# Designing a minibinder against an HP domain-containing protein

The target was an HP domain-containing protein from Mesangiospermae.

Target sequence: MNGEDFATKSTAEVIECDSQSTFTYEQLRAKSENPVTGIDFKRREAYLSAEEFEAVLGMSKETFYKIPKWKQDMMKKKVDLF

Starting binder: SNPFMDLPEEEYDRVMNAFSEMINEVVDYYRNGQYRRARRLIMRMTRRFRRHFKSRRAMRMMMRMQFGLYDDPRLMRIMREAFDEVMDND

Computed backbone of the complex, before any changes:
Amino acid sequence: MNGEDFATKSTAEVIECDSQSTFTYEQLRAKSENPVTGIDFKRREAYLSAEEFEAVLGMSKETFYKIPKWKQDMMKKKVDLF
Amino acid sequence: SNPFMDLPEEEYDRVMNAFSEMINEVVDYYRNGQYRRARRLIMRMTRRFRRHFKSRRAMRMMMRMQFGLYDDPRLMRIMREAFDEVMDND
Repeated sequence: MNGEDFATKSTAEVIECDSQSTFTYEQLRAKSENPVTGIDFKRREAYLSAEEFEAVLGMSKETFYKIPKWKQDMMKKKVDLF
Repeated sequence: SNPFMDLPEEEYDRVMNAFSEMINEVVDYYRNGQYRRARRLIMRMTRRFRRHFKSRRAMRMMMRMQFGLYDDPRLMRIMREAFDEVMDND
């Protein structure tokens, strides 16, 4: 069982493993005491639900990913998702 | 208008994206224990990007800001040594 909790099940075993797997901010943040495993740590924010993404980063995923990549990384650091 | 480079914003973001991408590669080597390759790549990126920065001090500040995202003192030391080697010898 995923001890980190979940929202949408997905398996990251093959190339087609999707980003539908979601985790809470507390599971994903870099300094978590109980970190989620088996995710791409360079894309922690991508695993947030749409609602929590907006709550944490202050904008939608669509808006965020239009920002220059280097600025995205700085914003993720500020909210402990780098 | 930024303190680091005299470039229009769109070009500045493009340069910084390329700069950041090389840092990601450095960190991958570093975390894989390939310290010599990480150091060499830092030297290469320093040579490649220094012409874009207003000064040595401006580039040093940006390097510290970007590598500082990783909260890793040894990585920071490797970066500082590689950066200074390029700037002192070239």

All structures and outcomes here came from computation, and none was measured in the laboratory.

## S20F and L69D

With S20F in the binder's first helix and L69D in its third, the modelled interface deteriorated. F20 kept serine's contact with target W70 and also reached M74. L69 had lain against target K77 and F82, with a backbone hydrogen bond to K77; D69 exchanged that bond and the F82 contact for salt bridges to K77 and K78. The pose shifted, and binder E9 and D13 lost their bridges to target K71. These losses may have outweighed the gains, and the starting binder remained the parent sequence.

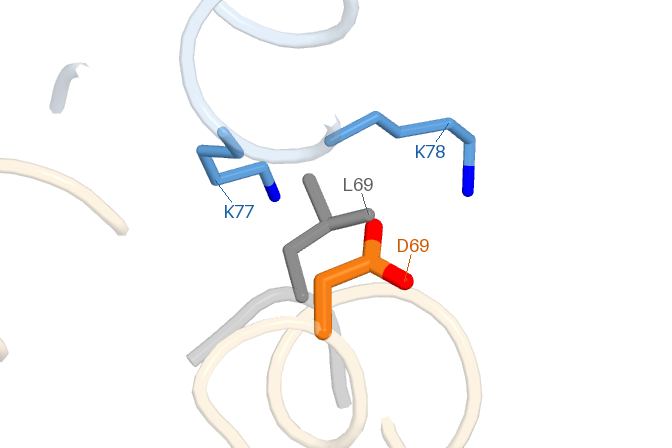
L69D beside target K77 and K78, with the old binder overlaid on the new pose; the old side chain is gray, the new one orange and the target blue. Throughout, dashed lines are the polar contacts of just the one model drawn; the description keeps to bonds found in a majority of the models.

## N24E and L69W

The calculation strongly disfavored the pair N24E and L69W. In helix 1, N24 had only grazed target K69, whereas E24 put a negative charge near target D73, probably an unfavorable pairing. W69 preserved leucine's contacts with target K77 and F82 but not its backbone hydrogen bond. Salt bridges to target K71 and K77 also disappeared.

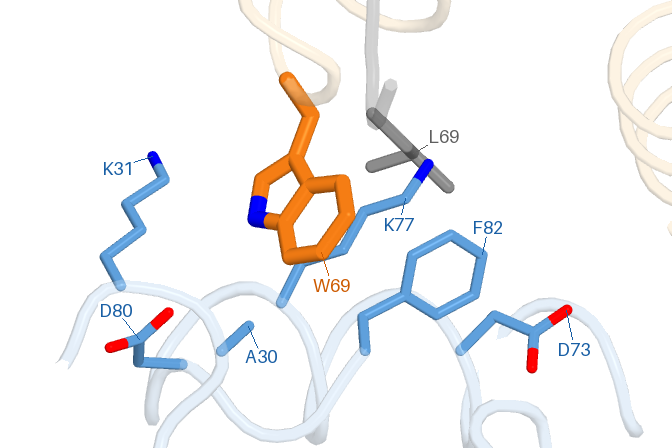
L69W among target residues including K31, K77 and F82.

## E9I, D13P, M16F and D28S

The helix 1 swaps E9I, D13P, M16F and D28S were heavily disfavored, and no reliable complex was predicted. They removed the acids that had paired with target K71 (E9, D13) and K42 (D28), and altered M16, which had rested against target W70. Proline also tends to disrupt helices, although no single swap could be blamed.

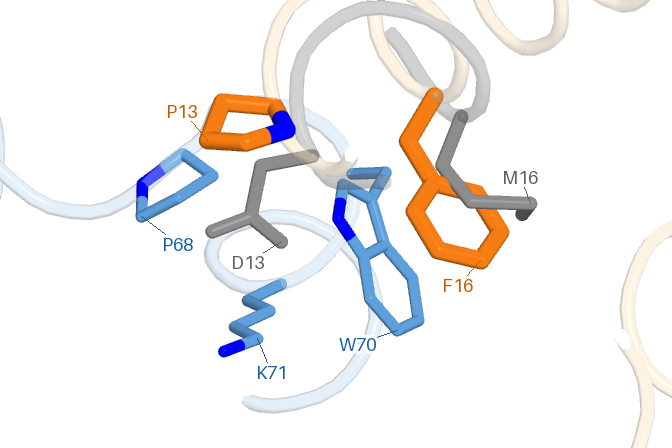
D13P and M16F overlaid on the earlier pose, near target P68, W70 and K71.

## S20M, L69D, D71G and D88N

Combining S20M, L69D, D71G and D88N made the modelled interface deteriorate. M20 touched target D73 as well as W70, but D69 bridged only to K78, and the loop swap D71G removed a bridge to K77. Position 88, in helix 4, had no lasting target contact either way. In the shifted pose, binder Y70 left target F82 and both bridges to K71 were lost.

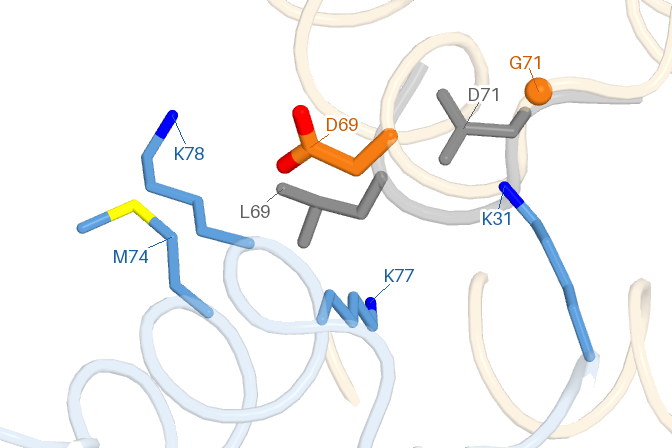
L69D and D71G near target K31, K77 and K78, with the old binder overlaid on the new pose.

## S20F, M61R, L69D and Y70F

With S20F, M61R, L69D and Y70F, the modelled interface improved greatly, and this variant became the parent sequence. F20 spread across target W70, D73 and M74, while D69 bridged to K77 and K78. In helix 3, F70 retained tyrosine's contact with target F82, added K77 and made a backbone hydrogen bond to K31. The pose shifted, again giving up the bridges to target K71.

S20F and L69D alone had been disfavored, so the difference lay in M61R, Y70F or both. Position 61 made no steady target contact, which points to Y70F, but neither swap was tested separately.

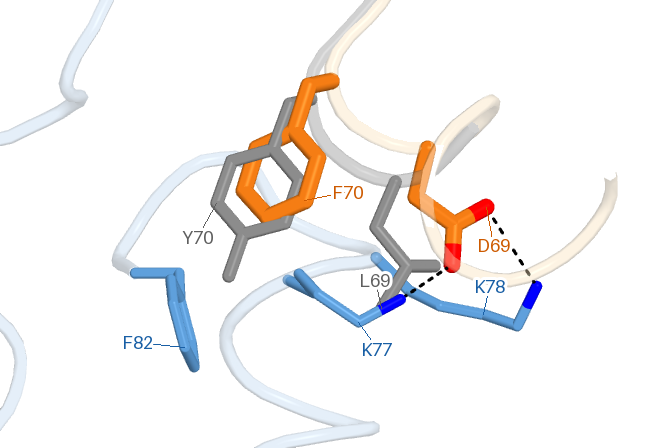
L69D and Y70F near target K77, K78 and F82, with the old binder overlaid on the new pose.

## Q66E and D71F

Q66E with D71F was strongly disfavored and gave no dependable pose. In the parent sequence, Q66 in helix 3 hydrogen-bonded to target K77, and D71 held target K31 by a salt bridge and a backbone hydrogen bond. Phenylalanine cannot pair with lysine's charge, which may have contributed.

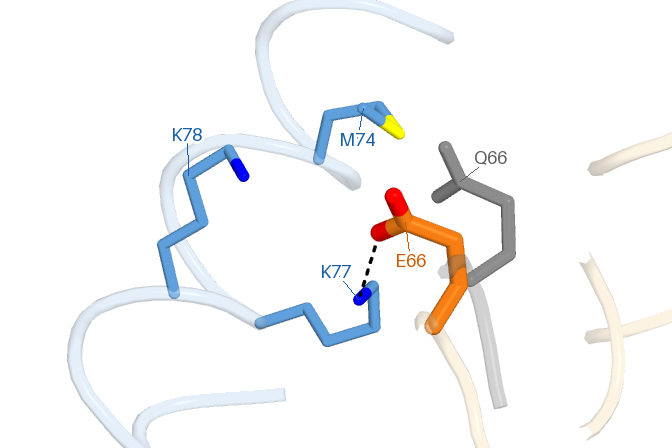
Q66E beside target M74, K77 and K78.

## V27E and D72N

The modelled interface deteriorated sharply under V27E and D72N. V27, in helix 1, had nestled against target F82; E27 instead formed a salt bridge with K77. The loop residue at 72 lost its faint contact with target K31. As the pose moved, binder N24 and D28 released target K42. The new bridge apparently did not compensate.

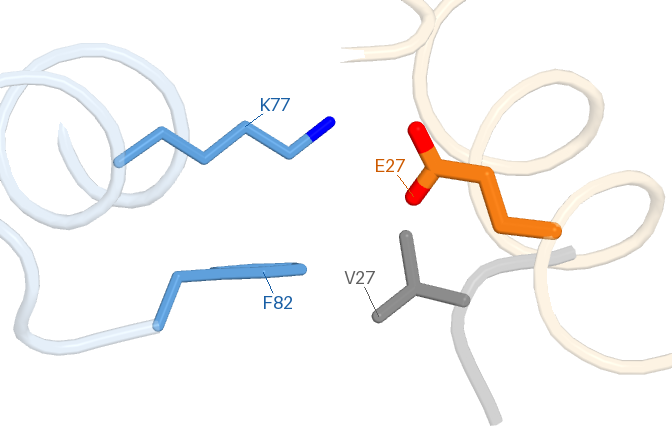
V27E near target K77 and F82.

## M16E, N17Q, I23A and R31V

The calculation heavily disfavored M16E, N17Q, I23A and R31V, all in helix 1, and could not place the binder reliably. M16 and N17 had both contacted target W70, N17 also bonding to its backbone. I23 had brushed target F82, and R31 had bonded to that residue's backbone. Valine would remove R31's charge from near target R44, but also its hydrogen-bonding side chain.

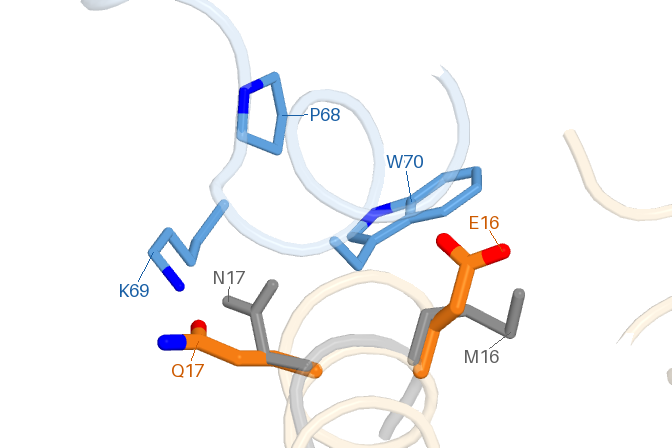
N17Q and M16E overlaid on the earlier pose, near target P68, K69 and W70.

## Y12F, N17D, V27N and D28E

Y12F, N17D, V27N and D28E together brought a large deterioration in the modelled interface. F12 and D17 preserved their predecessors' contacts with target W70. Farther along helix 1, however, polar N27 hardly reached target F82, and E28 lost the bridge to K42. Hydrogen bonds from binder N24, R31 and Q66 also vanished, suggesting that the trouble lay around target F82 and K42.

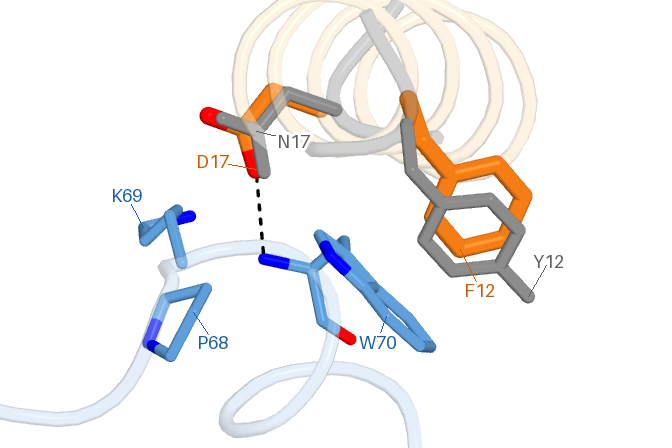
N17D and Y12F beside target P68, K69 and W70.

## Y12F, D13G, I23M and D28N

The variant carrying Y12F, D13G, I23M and D28N was strongly disfavored, with no trustworthy pose. D13 had touched target P68 and hydrogen-bonded to W70; glycine offers no side chain for this and tends to loosen helices. D28N removed the charge that paired with target K42. The roles of Y12F and I23M could not be separated out.

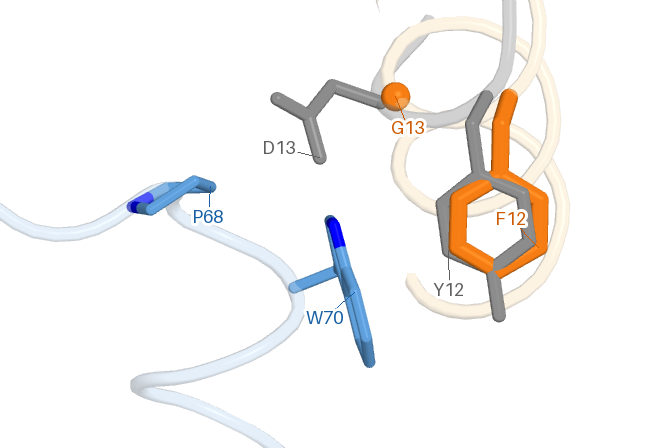
D13G and Y12F overlaid on the earlier pose, near target P68 and W70.

## M65L and F70W

After the helix 3 swaps M65L and F70W, the modelled interface deteriorated markedly. M65 had only skimmed target K77, whereas F70 had engaged K31, K77 and F82. Neither replacement kept a steady contact. Binder V27 also left target F82, and D71 released K31. Tryptophan may have been too bulky here.

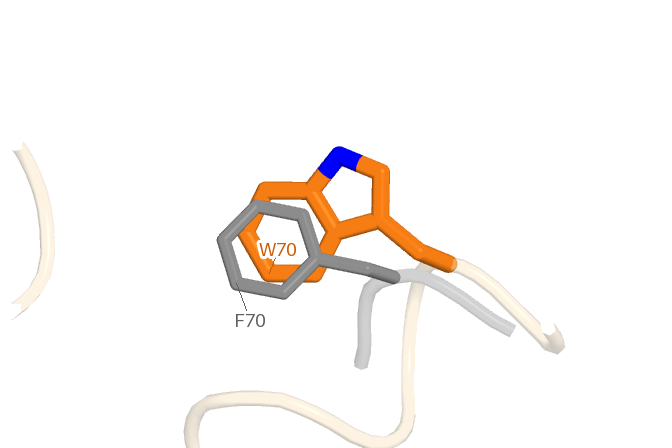
F70W with the old binder overlaid on the new pose and no target residue near enough to be drawn.

## M16Y, F20Y, N24M and M65E

M16Y, F20Y, N24M and M65E were strongly disfavored as a set. Y16 still met target W70, Y20 added K77 to phenylalanine's contacts, and E65 stayed marginal. M24 lay against target K42 and F82 but lacked asparagine's hydrogen bond to K42. Elsewhere, binder V27 lost target F82, D28 lost K42, and the backbone bond to K31 passed from binder F70 to D69. These changes did not single out a cause.

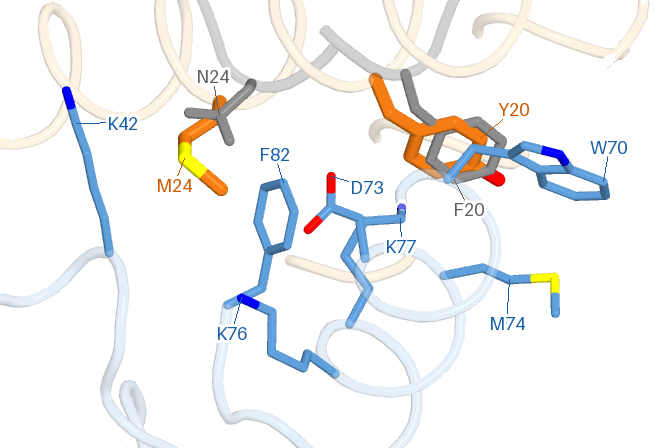
F20Y and N24M among target residues including K42, W70, D73, K77 and F82.

## I23L and N24H

The modelled interface improved with I23L and N24H, and this variant became the parent sequence. Where I23 had just brushed target F82, L23 settled against both F82 and K77. H24 gave up asparagine's hydrogen bond to target K42 but contacted K42, D73 and F82 and hydrogen-bonded to D73. Fuller packing in mid-helix 1 plausibly outweighed the loss of binder D28's bridge to target K42, though the two swaps shared the credit.

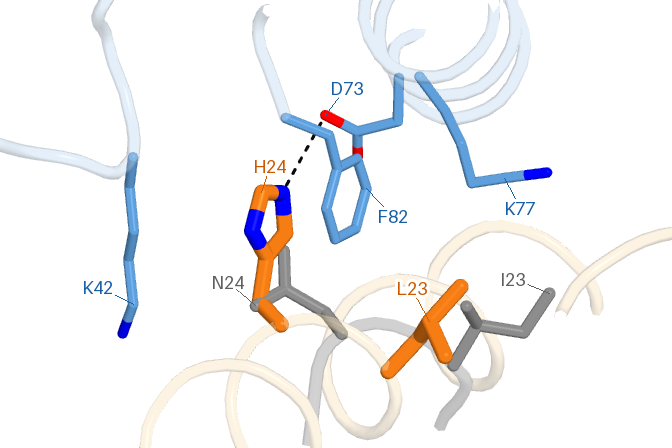
N24H and I23L beside target K42, D73, K77 and F82.

## M16F, N17Y, F20I and R31W

The calculation strongly disfavored M16F, N17Y, F20I and R31W, yielding no credible pose. F20 had spanned target W70, D73, M74 and K77, a surface that the smaller isoleucine might not cover. Large rings also replaced M16 and N17 beside target W70, and R31 beside the F82 backbone.

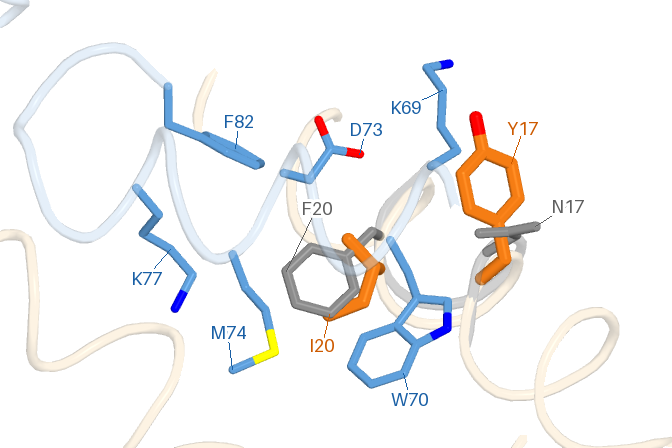
F20I and N17Y overlaid on the earlier pose, near target residues including W70, D73, M74 and K77.

## L23Y, M65L, F70L and D71T

With L23Y, M65L, F70L and D71T, the modelled interface deteriorated substantially. Y23 kept leucine's contacts and added a hydrogen bond to target K77, while L65 drifted from that lysine. L70 no longer reached target F82, and T71 offered K31 a hydrogen bond in place of a salt bridge. Binder D69 also lost its bridge to target K78, so a weakened hold around helix 3 was a likely cause.

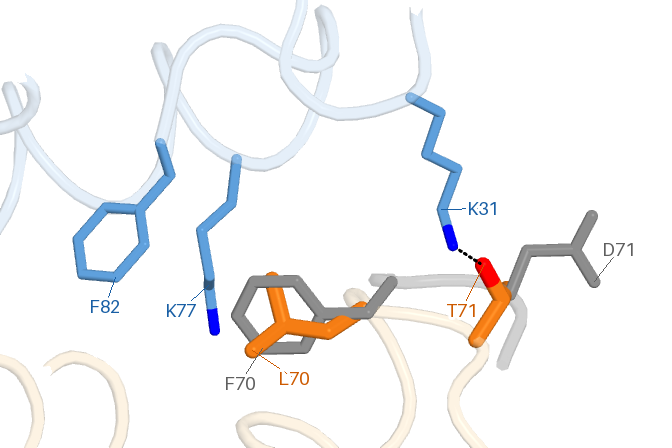
F70L and D71T near target K31, K77 and F82.

## Y12V, D13Y, N17W and H24F

Y12V, D13Y, N17W and H24F were heavily disfavored, and the binder's placement became uncertain. The first three swaps changed residues surrounding target W70, including both that hydrogen-bonded to it. F24 could not reproduce histidine's bond to target D73. Losing these polar partners may have mattered.

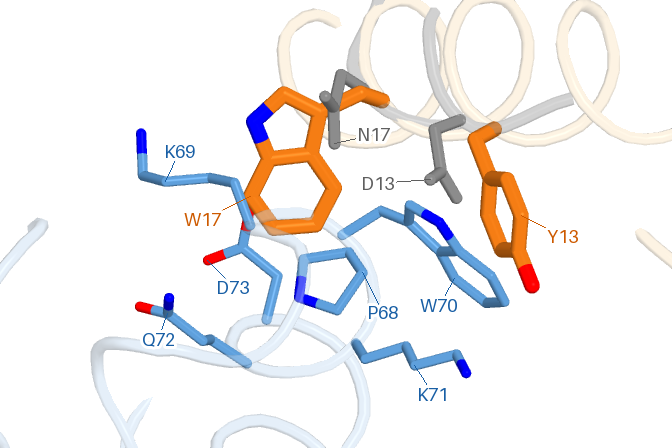
D13Y and N17W overlaid on the earlier pose, near target residues including P68, K69, W70 and K71.

## What the target wants from a binder

The best design carried S20F, I23L, N24H, M61R, L69D and Y70F. The calculation greatly favored it over the start and predicted its interface with confidence.

Final binder: SNPFMDLPEEEYDRVMNAFFEMLHEVVDYYRNGQYRRARRLIMRMTRRFRRHFKSRRAMRRMMRMQFGDFDDPRLMRIMREAFDEVMDND

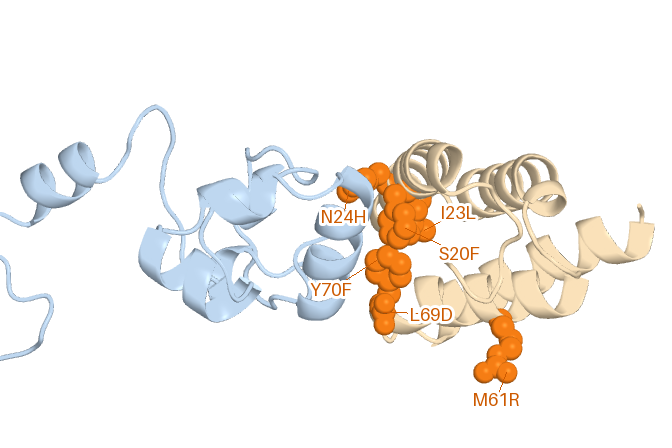
The final complex, with the target pale blue, the binder pale orange and side chains that differ from the start as orange spheres.

Because swaps always came in groups, these preferences are inferences. Around target W70, the predictions favor packing from binder Y12, M16 and F20, with small polar residues, D13 and N17, supplying hydrogen bonds. Around target F82 and K77, they favor nonpolar L23, V27 and F70. Binder H24 combines packing with a bond to target D73, and R31 bonds to the F82 backbone.

The target's lysines call for polar and acidic partners: binder Q66 for K77, D69 for K77 and K78, and D71 for K31. Salt bridges alone were not enough, since D69 was favored only alongside M61R and Y70F, and the bridges to target K71 and K42 proved dispensable.

The predictions argue against an acid at binder position 24, polar residues at 27, tryptophan or leucine at 70, removing the charge at 71, and helix breakers or wholesale replacement beside target W70.